# Mutating a minibinder against a sea cucumber lectin-like protein

The starting design is a 67-residue minibinder, two helices joined by a loop, and it has no confidently predicted position on its target, a putative alpha-N-acetylgalactosamine-specific lectin-like protein from Stichopus japonicus. All structures and binding outcomes here are computed, with no measurements behind them.

Target sequence: MYWISDYMLTWSEAVDRCHNSSNNGHLVHIDNEEENTEVYAILYEANRGYEYIWIGIHDSEKEGVWTYEDGSNLTYVNWGNGEPTGGWGYEEDCGVIRFGDYNDITCEEKYRFCCEYYVVIE

Starting binder: LSRKELIRIILMLKKALRLYAVVIGILTNKLNNSKNPKKRKRYIKMIASHIQRYKIAAKLLKEAESQ

Backbone model:
Amino acid sequence: MYWISDYMLTWSEAVDRCHNSSNNGHLVHIDNEEENTEVYAILYEANRGYEYIWIGIHDSEKEGVWTYEDGSNLTYVNWGNGEPTGGWGYEEDCGVIRFGDYNDITCEEKYRFCCEYYVVIE
Amino acid sequence: LSRKELIRIILMLKKALRLYAVVIGILTNKLNNSKNPKKRKRYIKMIASHIQRYKIAAKLLKEAESQ
């Protein structure tokens, strides 16, 4: 399941918010083209497809080394043309999605975000 | 199954059905605009997968609403 915020946070704040919204919540973790299309579809339906939306990738632990939140290597990338550009001045960069494509942005910017979570059925 | 859990499942299934329909539409548009054989084959496979997911979710929704 996916959830799109109505408000803007920094990347780290968005990570915390997704974790607090459910037991297994995290920033959306895109593993393949099929999931990329699903995430874009949800953003498109919410009229947010044209915005930068935080997703669960970053290089803040090691400049130029992109990982998921947990530090694991990416299994899928959909960088837009010329991305990632790399930050000037050793800025930490975090991943956003816009029109279905990845972009890198300073992690201290504030954007809406997309959480992913599992529904628990007892 | 509690009533709250059942209502939550119904809402999840309705959201899933809407999602799958939108995905099929996006992929159909990509298919119609692509001449690359590898991309076309990939889009056809993804469309078929989402049609099947839609059918399963629709059946589950009908069952859940009958509870």

Each round mutates the binder and compares the result with the reference, the best design so far.

## Round 1: R53F

What R53F does to predicted binding, relative to the reference, is reduce it. The mutation trades a positive charge on helix 2 for an aromatic ring. Neither design docks reliably, so contacts cannot explain the drop.

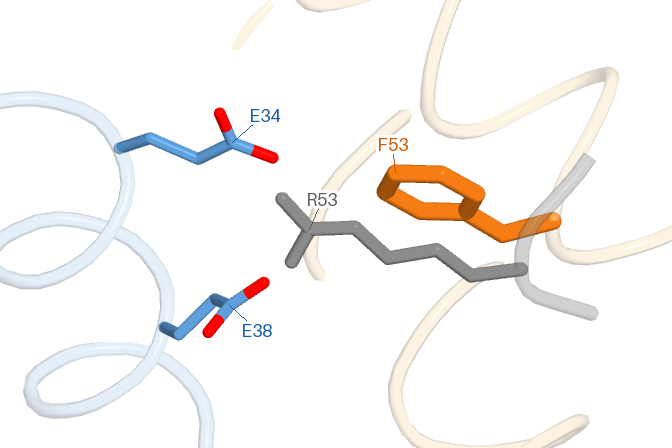
R53F near target E34 and E38, with the old side chain in gray, the new one in orange and target residues in blue. These views use one predicted model apiece and draw its polar contacts as dashes; the text counts only contacts that most of the models share.

## Round 2: R53E

The complex with the R53E variant is predicted to bind less tightly than the reference. Reversing the charge may be unhelpful against so acidic a target, but there is still no dependable pose to check this against. R53 stays.

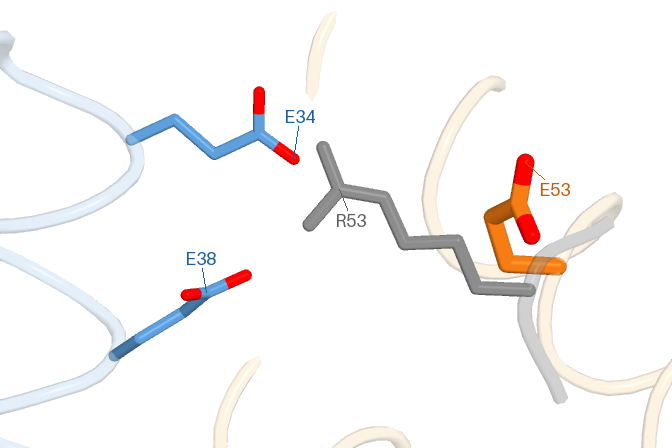
R53E near target E34 and E38.

## Round 3: L19I

Carrying L19I, the binder is greatly improved in predicted binding. It now docks confidently on a helical stretch of the target, with I19 of helix 1 resting against target A41, I42 and E45. Isoleucine is as large and nonpolar as leucine but branches closer to the backbone, so the gain probably comes from shape. This variant becomes the reference.

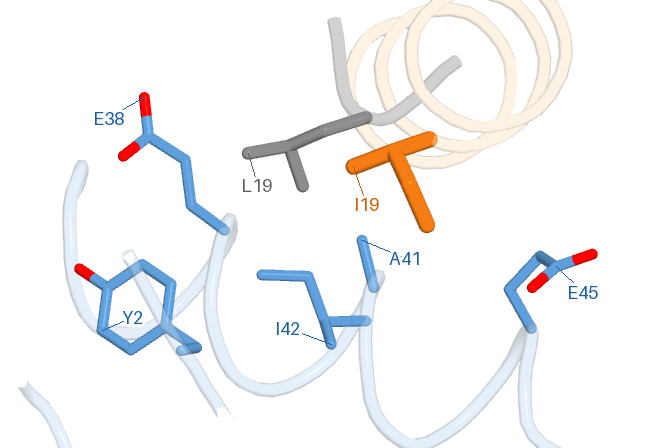
L19I among target Y2, E38, A41, I42 and E45.

## Round 4: K15P + I26H + Y43A

In the K15P + I26H + Y43A variant, the binder's modelled hold on the target is much weaker, and the pose becomes uncertain. In the reference, K15 grazes target E45, I26 lies against target T37, Y40 and A41, and Y43 on helix 2 touches and hydrogen-bonds to target E33. Proline could distort helix 1, histidine makes a nonpolar contact polar, and alanine removes the tyrosine's ring and hydroxyl. Any of these could be responsible.

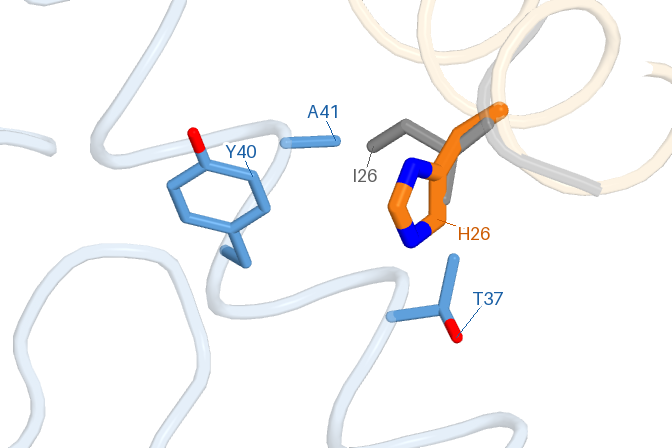
I26H, overlaid on the earlier pose, with target T37, Y40 and A41.

## Round 5: R18H + K30Q

Once R18H + K30Q is introduced, the predicted interaction weakens sharply, leaving no reliable docking. Both helix 1 residues form salt bridges in the reference, R18 with target E45 and K30 with target E33. Glutamine is neutral and histidine mostly so, which suggests that lost charge pairing is the cause, though neither mutation is tested alone.

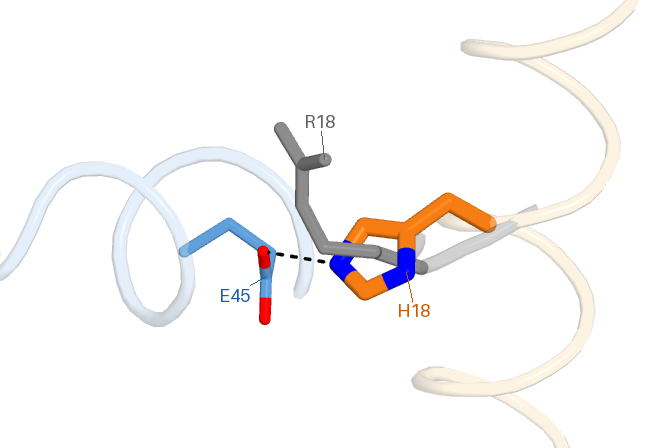
R18H beside target E45.

## Round 6: N36S

What N36S does to predicted binding is essentially nothing. The position lies in the loop, where neither small polar residue keeps up a contact with the target. The reference retains N36.

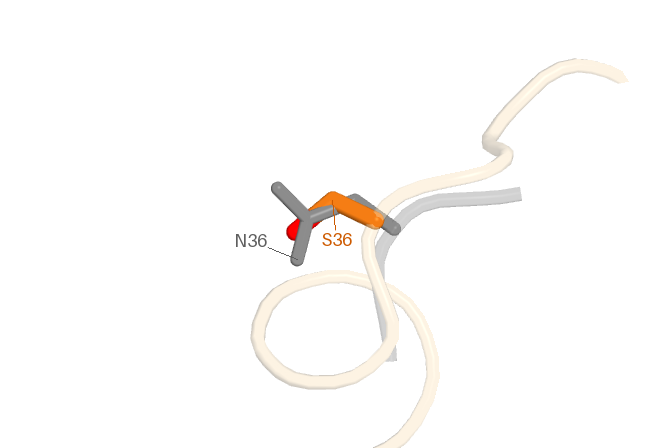
N36S, with no target residue close enough to draw.

## Round 7: I19V

The complex with the I19V variant is expected to bind about as tightly as the reference. Valine, one carbon smaller, still meets target I42 and E45 but no longer reaches A41. Both residues branch at the beta carbon, unlike the original leucine, so that branch may matter more than length. I19 stays.

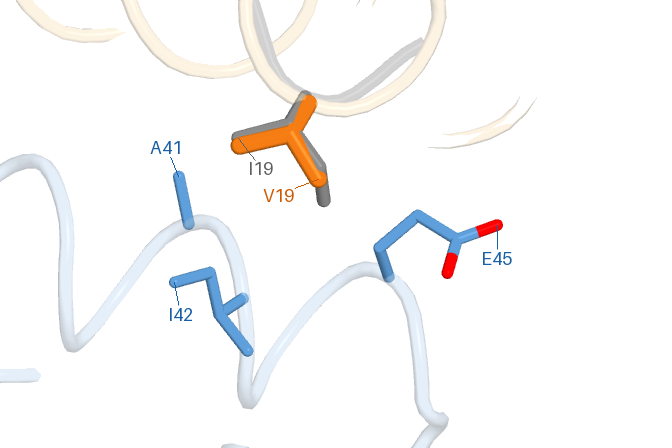
I19V beside target A41, I42 and E45.

## Round 8: L11A + V22I

Carrying L11A + V22I, the binder is much improved in computed binding. Both positions are on helix 1, but residue 11 has no lasting target contact in either form. V22 sits against target A41 and Y44, and the longer I22 extends to E45 as well. Binder K15 also settles against E45, while I26 loses its contact with target A41.

Fuller packing at position 22 is the likelier explanation, although an indirect effect of L11A cannot be excluded. Both mutations enter the reference.

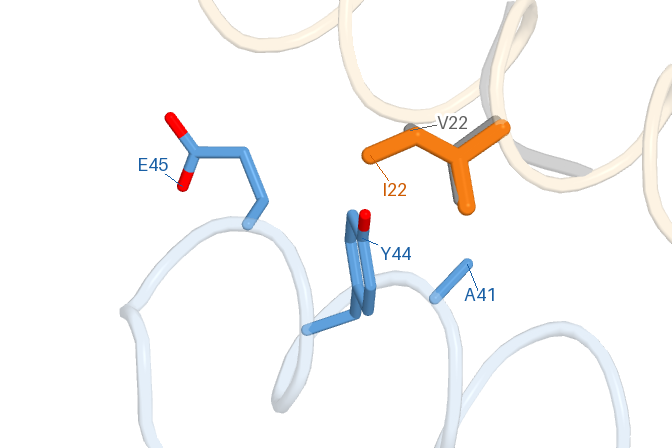
V22I beside target A41, Y44 and E45.

## Round 9: L27W + Y43F

In the L27W + Y43F variant, the binder's predicted hold is far weaker. L27 on helix 1 touches target T37, and tryptophan spreads onto E33 and E34 too. F43, lacking tyrosine's hydroxyl, loses the hydrogen bond to target E33 and only brushes it. Elsewhere, binder V23 and H50 both let go of target E38, and H50 also leaves E34. The bulky tryptophan may be pushing its neighbours off the surface, gaining contacts at their expense, but its effect is not separated from that of Y43F.

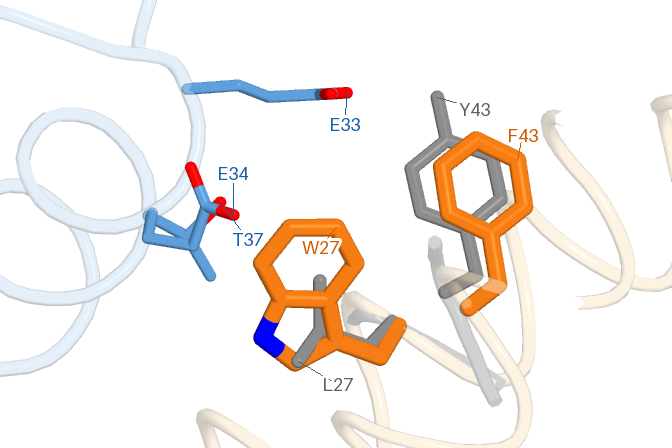
L27W + Y43F with target E33, E34 and T37.

## Round 10: I22V + M46Q + R53S

Once I22V + M46Q + R53S is introduced, the modelled interaction weakens greatly and the pose is no longer trustworthy. I22V undoes the extension from round 8. On helix 2, M46Q puts a polar amide where methionine lies against target E34, and R53S removes the charge that pairs with target E34 and E38. Earlier designs dock with V22, so the helix 2 mutations probably contribute.

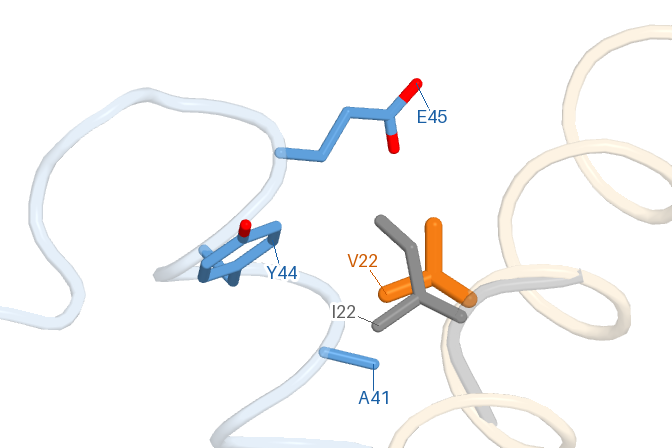
I22V beside target A41, Y44 and E45.

## Round 11: V23A + P37K + H50F

What V23A + P37K + H50F does to predicted binding is improve it. On helix 2, H50 touches target E34 and hydrogen-bonds to E38, whereas F50 lies across E34, T37 and E38. Glutamate and threonine have nonpolar carbons that a ring can cover. On helix 1, V23 contacts target E38, while the smaller A23 only skims T37 and A41. Binder position 37 stays clear of the target as either proline or lysine.

Binder I19 and I26 regain target A41, and M46 adds target E33, while K30 loses its salt bridge to E33 and Y43 its hydrogen bond and packing there. The smaller alanine and the new ring may together let the helices seat better, outweighing the lost polar bonds. No single mutation can be credited, and all three are carried forward.

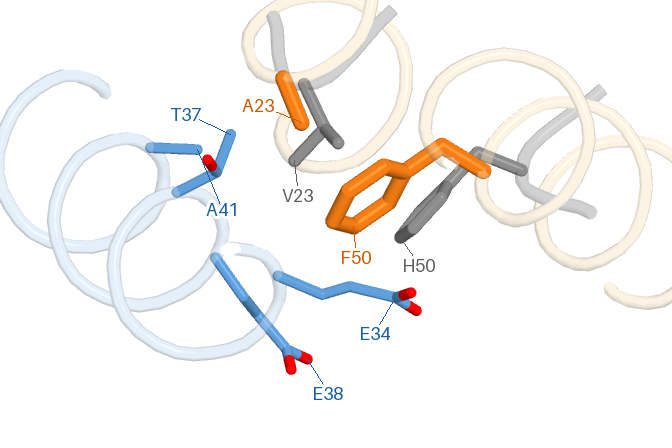
H50F + V23A with target E34, T37, E38 and A41.

## Round 12: R18E + I26A

The complex with the R18E + I26A variant is predicted to bind less tightly than the reference. The salt bridge from R18 to target E45 gives way to two negative charges close together. Further along helix 1, A26 keeps target Y40 but loses A41. Repulsion and thinner packing could each account for the decline.

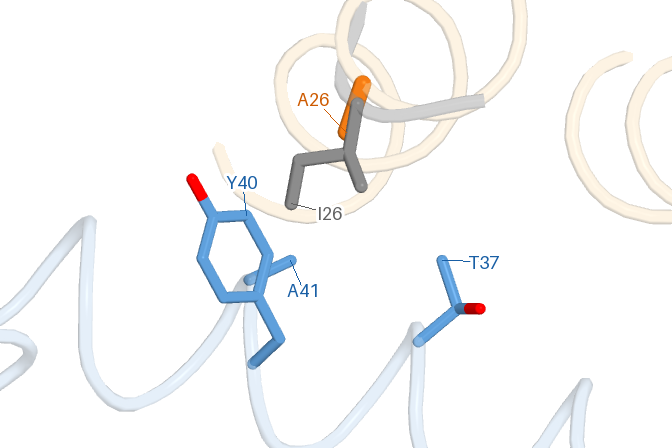
I26A beside target T37, Y40 and A41.

## Round 13: K15R + R42K

Carrying K15R + R42K, the binder is about unchanged in predicted binding. R15 on helix 1 keeps the lysine's packing against target E45 and adds a salt bridge. K42 on helix 2 keeps the arginine's salt bridge to target E33 and adds packing. The extra contacts bring no clear benefit, perhaps because both swaps conserve charge. Neither is kept.

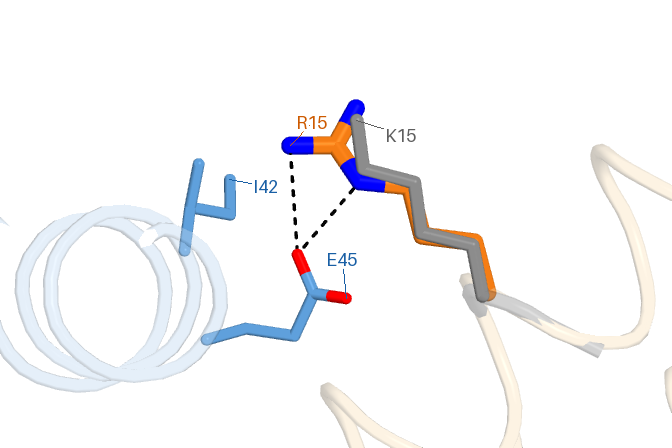
K15R beside target I42 and E45.

## Round 14: I22M + F50K

In the I22M + F50K variant, the binder's computed hold is much weaker, with no settled pose. Flexible methionine replaces the branched residue against target A41, Y44 and E45, and lysine replaces the ring over target E34, T37 and E38. A positive charge might seem suited to those glutamates, but it does not rescue this pair, possibly because two well-fitted packing groups go at once.

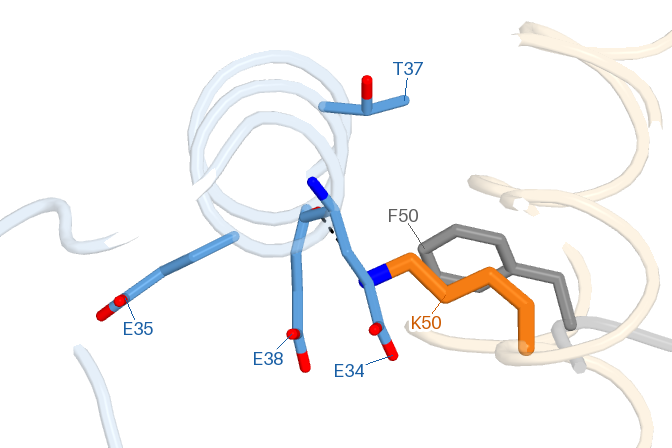
F50K near target E34, E35, T37 and E38.

## Round 15: I19M + I22R

Once I19M + I22R is introduced, the predicted interaction weakens severely and confident docking disappears. The two isoleucines sit a turn apart on helix 1 and together cover target A41, I42, Y44 and E45. Methionine lacks the beta branch, and arginine brings a long, charged chain to a largely nonpolar patch. Either may spoil the fit.

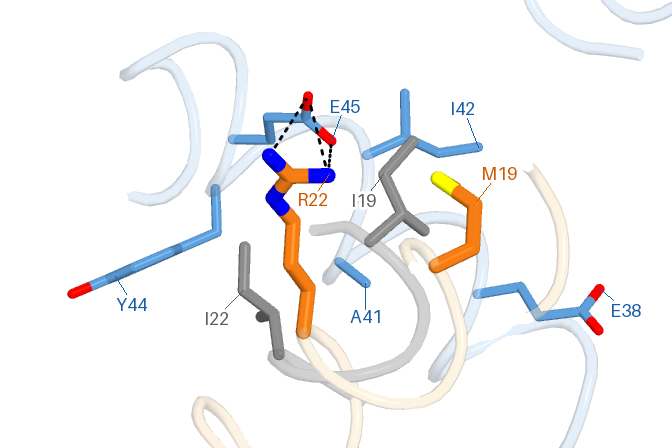
I19M + I22R with target E38, A41, I42, Y44 and E45.

## Round 16: I7R + R8M + L60N

What I7R + R8M + L60N does to expected binding is next to nothing. Positions 7 and 8 lie early in helix 1 and position 60 late in helix 2, with no persistent target contact before or after. That probably explains why such different chemistry is tolerated. The reference stands.

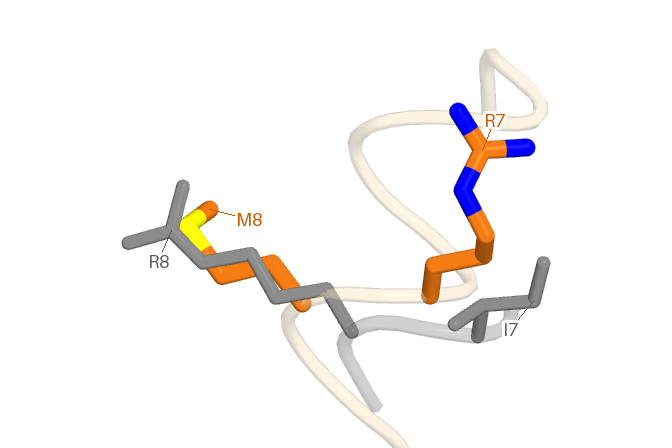
I7R + R8M, with no target residue close enough to draw.

## Round 17: R18L + Y43L + R53G

The complex with the R18L + Y43L + R53G variant is predicted to bind far less tightly than the reference. L18 still touches target E45 but cannot form a salt bridge, and binder K15 switches from packing against that glutamate to pairing with its charge. L43 gives up a faint contact with target E33. G53 loses the salt bridges to target E34 and E38 and may also loosen helix 2. Removing the arginines is the most plausible cause.

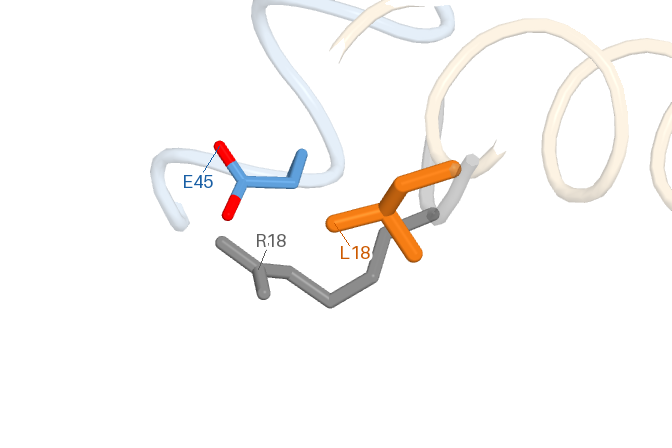
R18L beside target E45.

## Round 18: I19K + A23L

Carrying I19K + A23L, the binder is heavily impaired in predicted binding and has no dependable pose. Lysine puts a charge where I19 meets target A41, I42 and E45. A turn along helix 1, leucine adds bulk where A23 lightly touches target T37 and A41. Burying a charge or crowding this spot could each disrupt the interface.

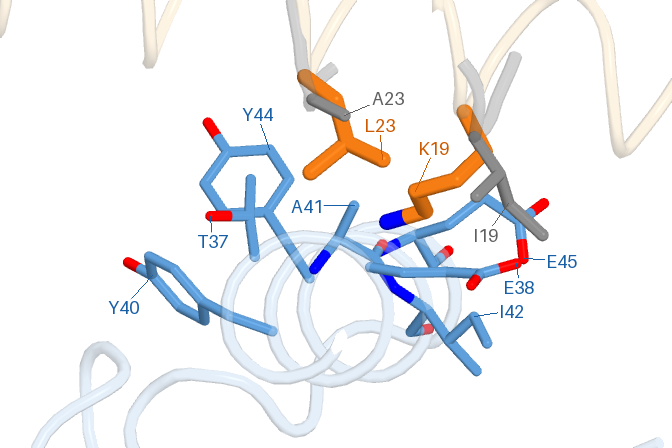
I19K + A23L, overlaid on the earlier pose, with target T37, E38, Y40, A41, I42, Y44 and E45.

## The final design and what the target wants

The best design comes from round 11 and carries L11A + L19I + V22I + V23A + P37K + H50F. It docks confidently and is predicted to bind far better than the start.

Final binder: LSRKELIRIIAMLKKALRIYAIAIGILTNKLNNSKNKKKRKRYIKMIASFIQRYKIAAKLLKEAESQ

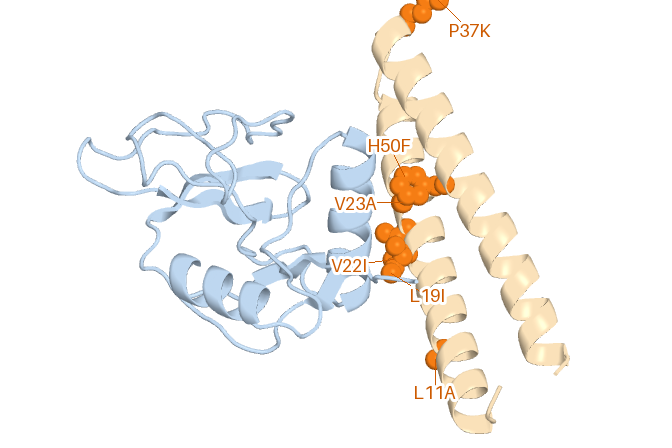
The final complex, with the target in pale blue, the binder in pale orange and side chains that differ from the start as orange spheres.

The predictions favor compact nonpolar side chains on helix 1, against the target's Y40 to E45 stretch. Binder position 19 has the clearest evidence: isoleucine or valine suits it, and leucine does not. The other preferences rest mostly on combined mutations. They point to isoleucine at binder positions 22 and 26, a small residue at 23 and leucine at 27, beside target T37. On helix 2, M46 and F50 cover target E33, E34, T37 and E38 between them, and S49 hydrogen-bonds to E34.

Around this packing, the predictions favor positive charges facing the target's glutamates: binder R18 with E45, supported by K15, arginine or lysine at binder position 42 with E33, and binder R53 with E34 and E38. They disfavor neutralizing or reversing R18 and R53, placing charges at binder positions 19, 22 or 50, adding large side chains at 23 or 27, and putting proline within helix 1. The substitutions tried at binder positions 7, 8, 36 and 60, away from the interface, make little predicted difference.